Talk notes: redesigning a small helical binder for an M15B-family peptidase domain

The target is a bacterial protein described as a Peptidase M15B domain-containing protein, and the stretch we work with may be only one domain of it. Peptidases of the M15 family are best known for cutting bacterial cell-wall peptides.

Target sequence: MAADLKPLVPEFRKKVEALIANCAKRGIEMRPNEALRDPWRQARLWRQSSAIQEIAVAVEKLQSEGAPYLAGILTAVGPQHGPHVTNSLPGFSWHQWGEACDCFWVVDGHAEWSTTKKINGQNGYQVYAAEAGQLGLDAGGLWSKFKDWPHVQFQTAASPRKLFSVAQIDAKMKERWGTTPPKD

The site combines helical and loop surfaces. One helical stretch runs from W46 to E65, and another contributes R161, K162 and V166. Between and beside them lie loops carrying P83, H84, N87, L89, F92, K145, F146, A158 and S159. So a binder meets greasy and aromatic patches, and also a good deal of charge: acidic E54 and E65, basic K61, K145, R161 and K162.

The starting binder is a 70-residue helical miniprotein.

Starting binder: MKKSLALALKILIVLFYFYFGDKKVDEKEVKEFLDKSGVSEEVKKKFIEFYKNPSDETEESMKKFLKKFQ

The two are predicted to dock like this:
């Protein structure tokens, strides 16, 4: 099952579709796992491995820096449990902006997670990252630090925080997402 | 590592990602962040170890990614 690309920013969507097709021409099946991600889901993912003190600090910083909407979401999602899977607060990931996509490598109908294993002389994530770069996308597998091989994004700025203040992020997220969590 | 040191480091990491996002922060920005943080030299040292030793996150990043969607 592939994630829906339709909500992505149109120019980005076209490049992601081209990326997948270009990988397929090289015998590499890449499948979208997530594209647009709402800020309530982002908050749940962030909180699932966070201590109470970390959550309190994050909520206080969001409030004090002019992000009461996002602070409210982080509070409202309540307790979560799970492994650490993200460092991005709600609104601070390009996924909330329709400008990021995560794809995984499929081998014989199953997700392959190795970024070093070679099949027919190629690793799928290495091909994917290189093809993304050829299309002008920023590929997480090519980052010098904190690599994220499934991730591609439209902006070269690492996060919205590089382009927008905390208050600007809050306002744009409130405008885009409103007060009702999307259904999963 | 002492519990108080571990907690201080975790909080510093939360603040780091709050200000800089998930990726692509140069060493000058890190130094300025740490100088303004008010944390102990011991915590700064541990944070620098975290920042300077980008583990091969290849397989661990993939496991984390897959768990997000299972």
């Amino acid at each position: 099952m592939a994630a829906d690309l339709k909500p992505l920013v149109p120019e980005f969507r076209k490049k992601v579709e081209a990326l997948i097709a270009n990988c397929a021409k090289r015998g590499i099946e890449m499948r979208p796992n997530e594209a647009l991600r709402d800020p309530w889901r982002q908050a749940r993912l962030w909180r699932q491995s966070s201590a109470i003190q970390e959550i309190a600090v994050a909520v206080e910083k969001l409030q004090s820096e002019g992000a009461p909407y996002l602070a409210g979401i982080l509070t409202a999602v309540g307790p979560q449990h799970g492994p650490h899977v993200t460092n991005s607060l709600p609104g601070f990931s390009w996924h909330q902006w329709g400008e990021a996509c995560d794809c995984f490598w499929v081998v014989d109908g199953h997700a392959e997670w190795s970024t070093t294993k070679k099949i027919n002389g190629q690793n799928g994530y290495q091909v994917y990252a290189a093809e993304a770069g050829q299309l002008g996308l920023d590929a997480g597998g090519l980052w010098s630090k904190f690599k994220d091989w499934p991730h591609v994004q439209f902006q070269t700025a690492a996060s919205p925080r590089k382009l927008f203040s905390v208050a600007q992020i809050d306002a744009k997220m409130k405008e885009r997402w409103g007060t009702t969590p999307p259904k999963d | 590592m002492k519990k108080s040191l571990a907690l201080a480091l975790k909080i510093l990491i939360v603040l780091f990602y709050f200000y800089f996002g998930d990726k692509k922060v140069d060493e000058k920005e890190v130094k300025e962040f740490l100088d303004k943080s008010g944390v102990s030299e011991e915590v700064k040292k541990k944070f620098i170890e975290f920042y300077k030793n980008p583990s091969d996150e290849t397989e661990e990043s993939m496991k984390k990614f897959l768990k997000k969607f299972q």

In the starting model, binder helix 1 does much of the work. Its L7, I11, V14, L15 and F18 lie along the target's W46–E65 stretch, with F18 also reaching target F92 and V166. Binder helix 4 leans on target W113 through E59, M62, K63 and L66. Everything here, the structures and the binding effects alike, is computed from structure-based predictions; none of it has been measured. Each variant is built on the current lead and compared with it.

1. The first variant carries one mutation, T58Y, in binder helix 4. When it is introduced, the predicted complex with the target is about as tight as before, so the starting design remains the current lead. T58 has no lasting contact with the target, while Y58 rests against target H84. The pose also shifts, and binder F65, L66 and K67 pick up target L45, P150 and W113 respectively. The contacts don't explain why these additions bring no predicted gain.

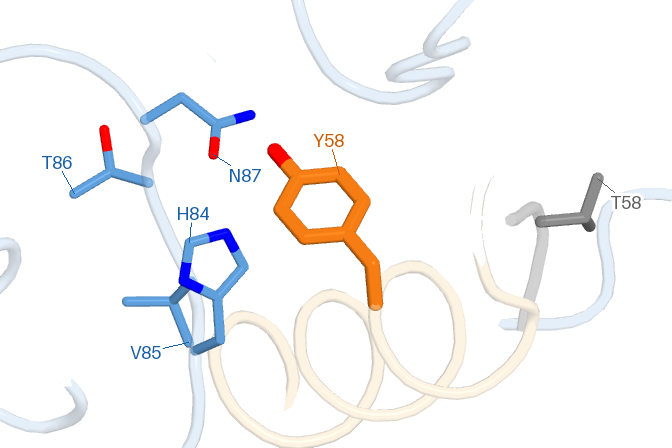
T58Y close up, with the old side chain gray, the new one orange and target residues H84, V85, T86 and N87 blue; the old binder is laid onto the new pose. Dashes in these pictures mark polar contacts in a single prediction; the text follows the consensus of the predictions, so the two can differ.

2. Next comes a pair, Y17F + K68L. The model says the two together strengthen the interface with the target, and both are carried into the new current lead. Y17, in binder helix 1, sits against target N87; F17 keeps that contact and adds target F146. At position 68, in helix 4, lysine has no lasting contact and leucine only grazes target R41. A plausible reading is that the less polar ring at 17 suits aromatic F146, but this pair alone can't divide the credit.

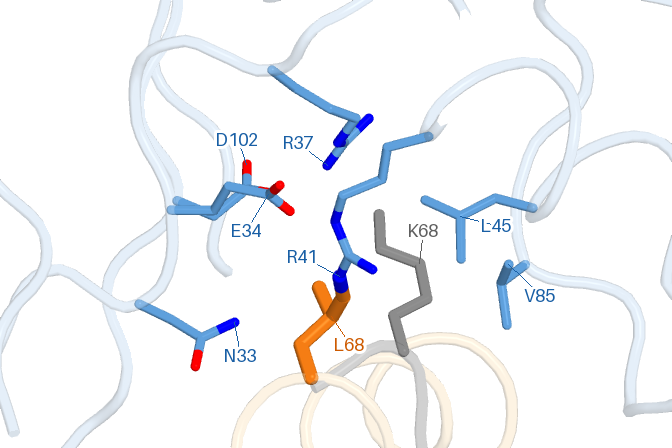
K68L close up, with target residues N33, E34, R37, R41, L45, V85 and D102.

3. Now K23W, in a binder loop. The thing to know about this mutation is that it is predicted to strengthen the interaction with the target, and W23 joins the current lead. K23 lies against target W143, whereas W23 moves onto target F146. Around it, binder V14 gains target A58, K24 takes up W143, and the backbone of Y19 hydrogen-bonds to R161. Binder F17 gives up F146, and M62 gives up Y125. The likely reason is that a large aromatic side chain suits F146 better than a charged lysine does.

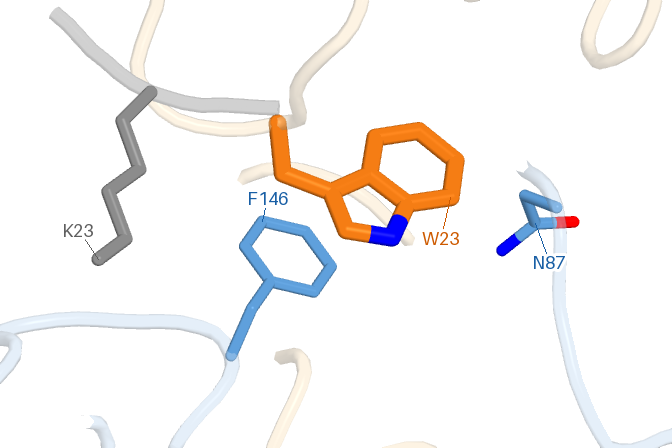
K23W close up beside target residues N87 and F146, the old binder laid onto the new pose.

4. This variant has three mutations: G21L + M62Y + K64L. Predicted affinity for the target, with the current lead as reference, decreases sharply, and none of the three is kept. In the lead, the backbone of G21 hydrogen-bonds to target S159, M62 touches P150 and K64 touches P83. The variant's pose can't be trusted, so there are no new contacts to read. The bulk added at glycine 21 may be a problem, but nothing here separates it from the other two changes.

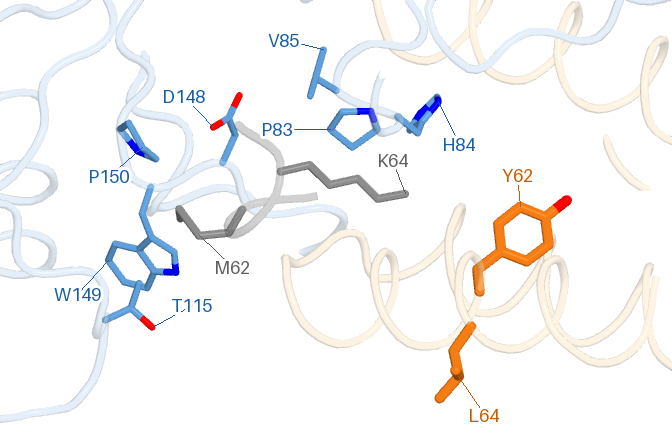
K64L and M62Y close up, with target residues P83, H84, V85, T115, D148, W149 and P150; the variant is laid onto the earlier design's pose.

5. Q70W changes the last residue of the binder. In our computational screen, it was predicted to leave binding about unchanged, and Q70 stays in the current lead. Q70 sits against target W113; W70 turns to target F104 instead, while binder M62 picks up W113 and Y125. One aromatic neighbor is exchanged for another, which may be why the prediction hardly moves.

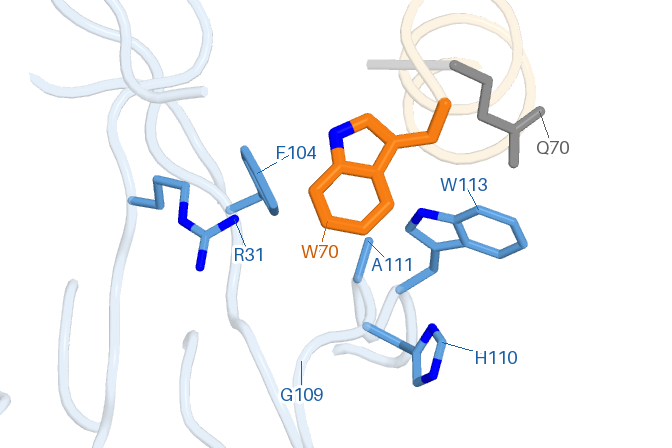
Q70W close up, with target residues R31, F104, G109, H110, A111 and W113.

6. Another triple: D22A + K24V + L68A. With these introduced, the complex with the target is predicted to be far weaker, and the current lead stands. D22, in the loop after helix 1, lies against target A158, and A22 barely reaches A158 and K162. K24 forms a salt bridge with target D138 and also touches W143 and A158; V24 touches only K145. Position 68 has no lasting contact before or after. F17 gains S88 and W23 gains N87, but the Y19 backbone bond to R161 disappears. Uncharged valine can't keep the salt bridge to D138, a likely part of the loss, though the three changes came together.

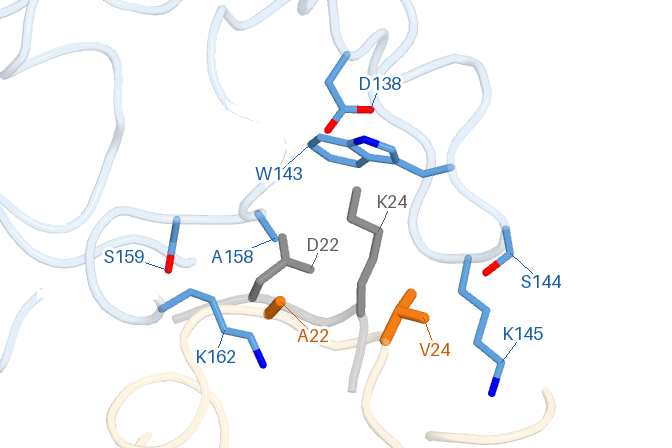
K24V and D22A close up, with target residues D138, W143, S144, K145, A158, S159 and K162.

7. Here the variant is F17Y + F18P + L68M. The model says this combination severely weakens the interface with the target, and it is dropped. In the lead, F17 touches target N87. F18 is buried among K61, L62, E65, L89, F92 and V166, and its backbone hydrogen-bonds to R161. L68 has no steady partner. No reliable pose comes back for the variant. Proline is a poor fit inside a helix and lacks phenylalanine's aromatic ring, so F18P is the natural suspect, though not an isolated one.

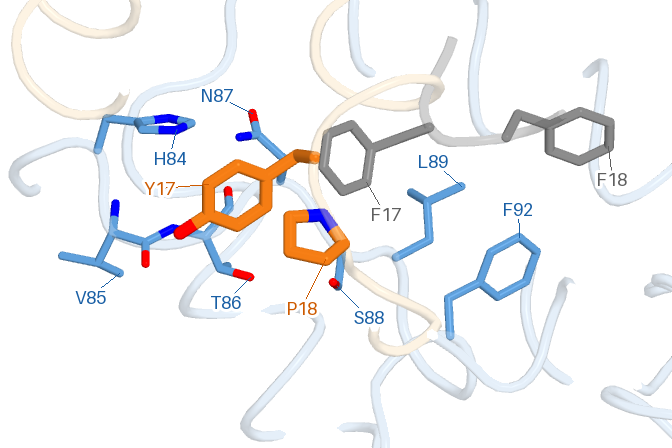
F18P and F17Y close up, with target residues H84, V85, T86, N87, S88, L89 and F92; the variant is laid onto the earlier design's pose.

8. F17Y now appears alone. The thing to know about it is that it is predicted to weaken the interaction with the target, and F17 stays. Y17 still touches target N87, but two contacts elsewhere are lost: the Y19 backbone bond to R161, and Y51 against F146. The only chemical difference is a hydroxyl group, so the site probably disfavors the extra polarity here. This also suggests that Y17F contributed to the earlier gain of the Y17F + K68L pair.

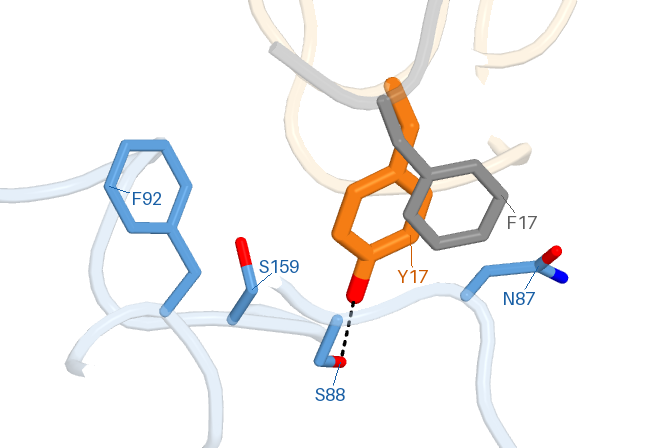
F17Y close up, with target residues N87, S88, F92 and S159.

9. Y51A + L66A trims two larger side chains. Predicted affinity for the target falls relative to the current lead, and both originals are retained. Y51, in helix 3, touches target F146 and hydrogen-bonds through its backbone to K145; A51 makes only slight contact with K145. L66 touches F104 and W113, and A66 keeps just W113. The binder does gain new links to target K162, from the backbones of F20 and K24 and from a D22 salt bridge, but G21 loses its backbone bond to S159. Lost nonpolar surface is a reasonable explanation, shared between the two positions.

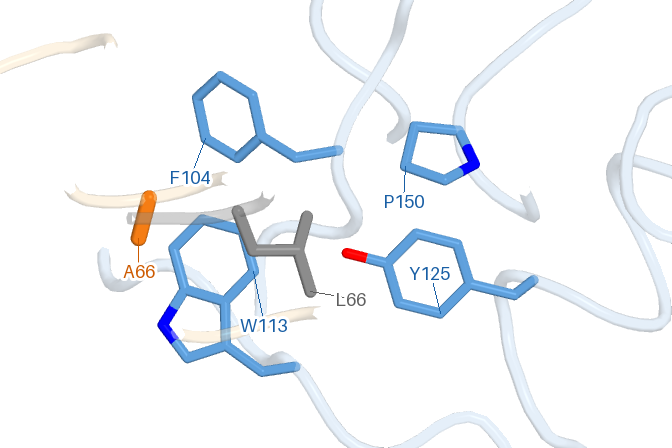
L66A close up, with target residues F104, W113, Y125 and P150.

10. Three mutations arrive together: K10A + Y19E + E59I. In our computational screen, the set was predicted to strengthen binding, and all three enter the new current lead. A10 keeps K10's contact with target E54. E19 keeps the backbone bond to R161 that Y19 had. E59 has no lasting contact in the previous lead, while I59 settles against target H84. The pose shifts, bringing D56 and E60 to H84 and K63 to S49, while F50 and Y51 leave F146 and M62 leaves P150. The new nonpolar contact at H84 may help, but the credit belongs to the set.

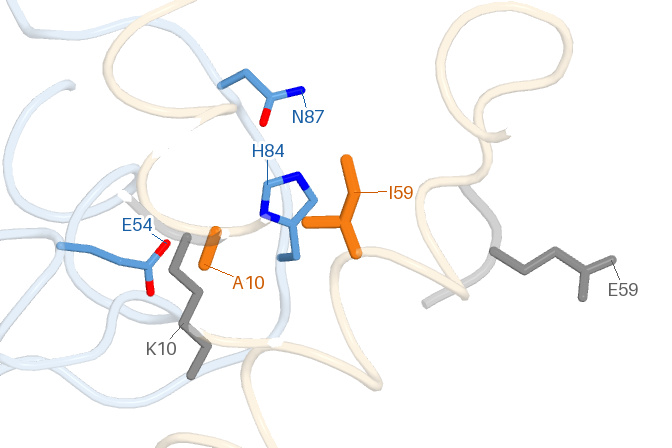
E59I and K10A close up, with target residues E54, H84 and N87; the old binder is laid onto the new pose.

11. D56G is a single change in helix 4. When it is introduced, the complex with the target is predicted to be about the same, and D56 remains in the current lead. D56 rests against target H84, and G56 only brushes H84 and F146. Losing that side chain costs little in the prediction, so the D56 contact is probably not a major one.

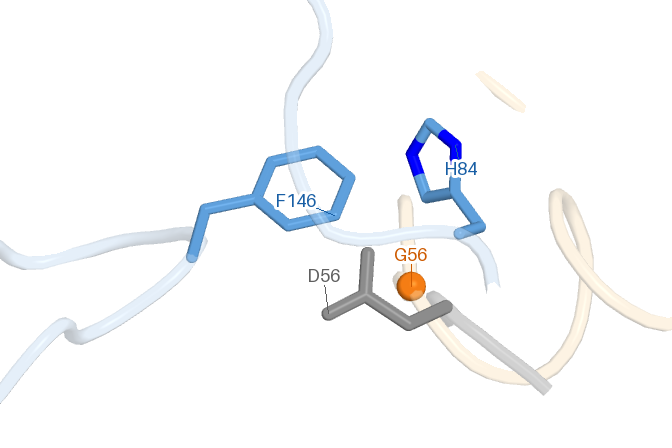
D56G close up, with target residues H84 and F146.

12. E19K + D22G alters two acidic residues. The model says the pair weakens the interface with the target drastically, and the current lead is unchanged. In the lead, E19 bonds to target R161 through its backbone, while D22 forms a salt bridge with K162 and also touches A158. The variant gives no dependable pose. Both mutations remove negative charge facing a basic patch, which likely hurts, but their shares can't be separated.

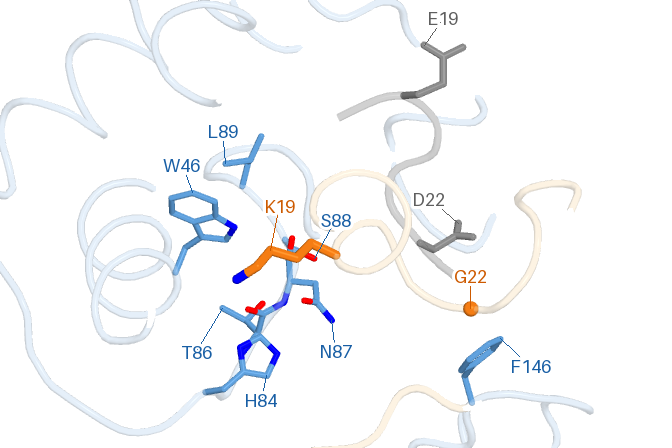
D22G and E19K close up, with target residues W46, H84, T86, N87, S88, L89 and F146; the variant is laid onto the earlier design's pose.

13. E60D keeps the charge and shortens the side chain. The thing to know about it is that it is predicted to weaken the interaction with the target, so E60 stays. E60 touches target P83 and H84; D60 holds only H84. E19 gains a salt bridge with R161 and L66 gains E54, but D22 loses A158 and W23 loses F146. Aspartate's shorter reach probably accounts for the lost P83 contact.

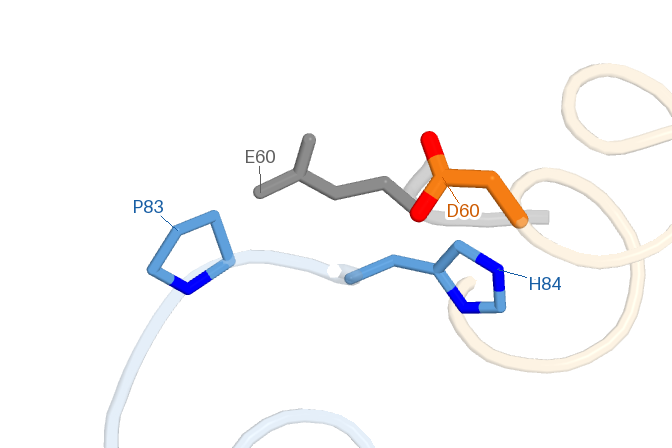
E60D close up, with target residues P83 and H84.

14. Y51W + L68K comes next. Predicted affinity for the target is maintained at about the level of the current lead, which is kept as it is. Y51 now makes only slight contact with target K145, and W51 does little more, grazing K145 and F146. Position 68 has no steady partner with either residue. D56 loses H84. With so little contact at either position, a flat result is unsurprising.

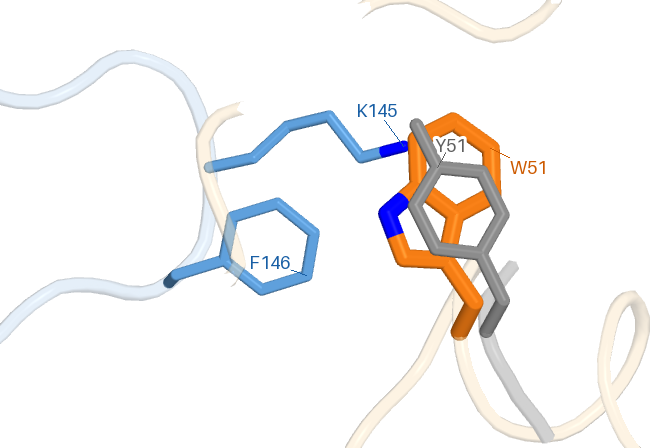
Y51W close up, with target residues K145 and F146.

15. L15T is a single change in the middle of helix 1. In our computational screen, it was predicted to weaken binding greatly, and L15 is retained. L15 lies against target V57 and K61; T15 keeps only a faint touch on K61. V14 shifts from W46 to V57, E60's side chain hydrogen-bonds to the backbone of H84, L66 reaches E54, and D56 loses H84. Threonine is smaller and more polar than leucine, a poor exchange beside V57.

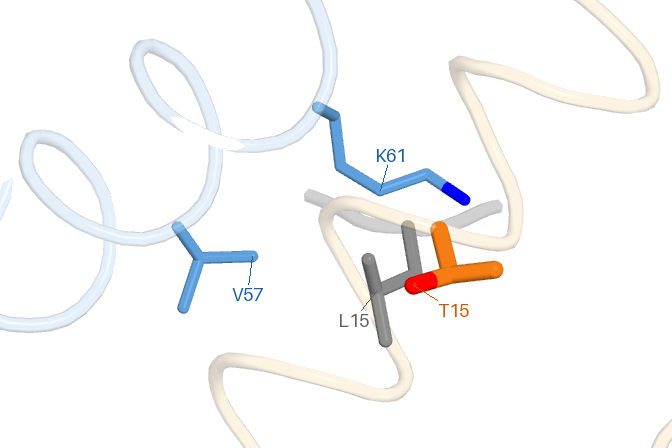
L15T close up, with target residues V57 and K61.

16. The last variant is Y51W + K52N + I59E. With all three in place, the complex with the target is predicted to be weaker, and none is adopted. W51 touches target F146 and bonds to K145 through its backbone, and N52 grazes K145. I59 sits on H84, but E59 swings to W113. The pose shifts: M62 gains W113 and P150, K63 trades S49 for W113, and D56 and E60 both lose H84. Y51W looked neutral alongside L68K, so suspicion falls on I59E or K52N, without proof.

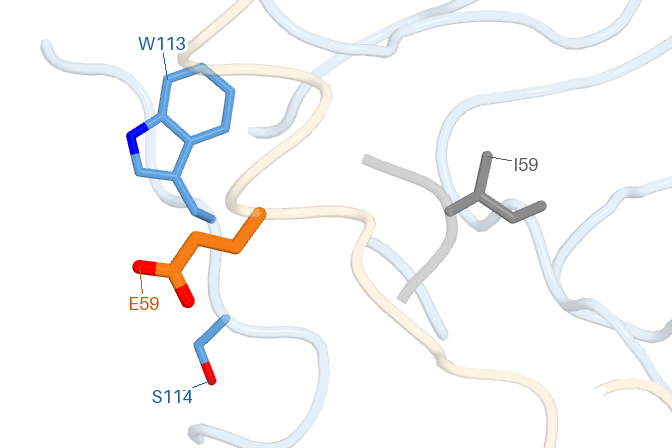
I59E close up, with target residues W113 and S114; the old binder is laid onto the new pose.

The best design overall is therefore the lead set by K10A + Y19E + E59I, which also carries Y17F, K68L and K23W. It is predicted to bind far better than the starting design, and its modelled interface is a confident one.

Final binder: MKKSLALALAILIVLFFFEFGDWKVDEKEVKEFLDKSGVSEEVKKKFIEFYKNPSDETIESMKKFLKLFQ

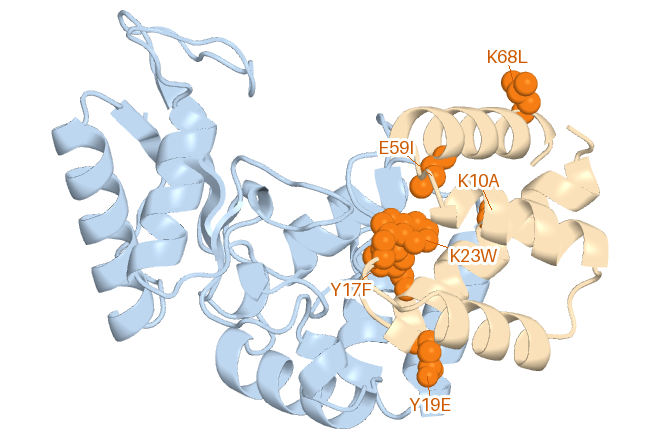
The whole final complex, target pale blue and binder pale orange, with the side chains that differ from the start shown as orange spheres.

What does this target want from a binder? The predictions favor a nonpolar helix 1 face against the target's W46–E65 stretch. L15 is the clearest case, since threonine there is costly. F18 fills a pocket lined by K61, L62, F92 and V166, and proline is best avoided there, though it was tried only in company. Position 17 favors phenylalanine over tyrosine, beside N87. Position 23 favors tryptophan over lysine, near F146.

The loop after helix 1 faces basic R161 and K162. Keeping an acid at 22 looks prudent, as does avoiding lysine at 19, but every test of those positions was a combination. The same caution covers keeping G21 and K24.

In helix 4, glutamate at 60 is favored over aspartate, for its reach to P83 and H84. Isoleucine at 59 looks better than glutamate, again from grouped changes. Positions 56, 58 and 70 tolerate the single changes tried, and 68 shows no clear preference, so effort is better spent elsewhere.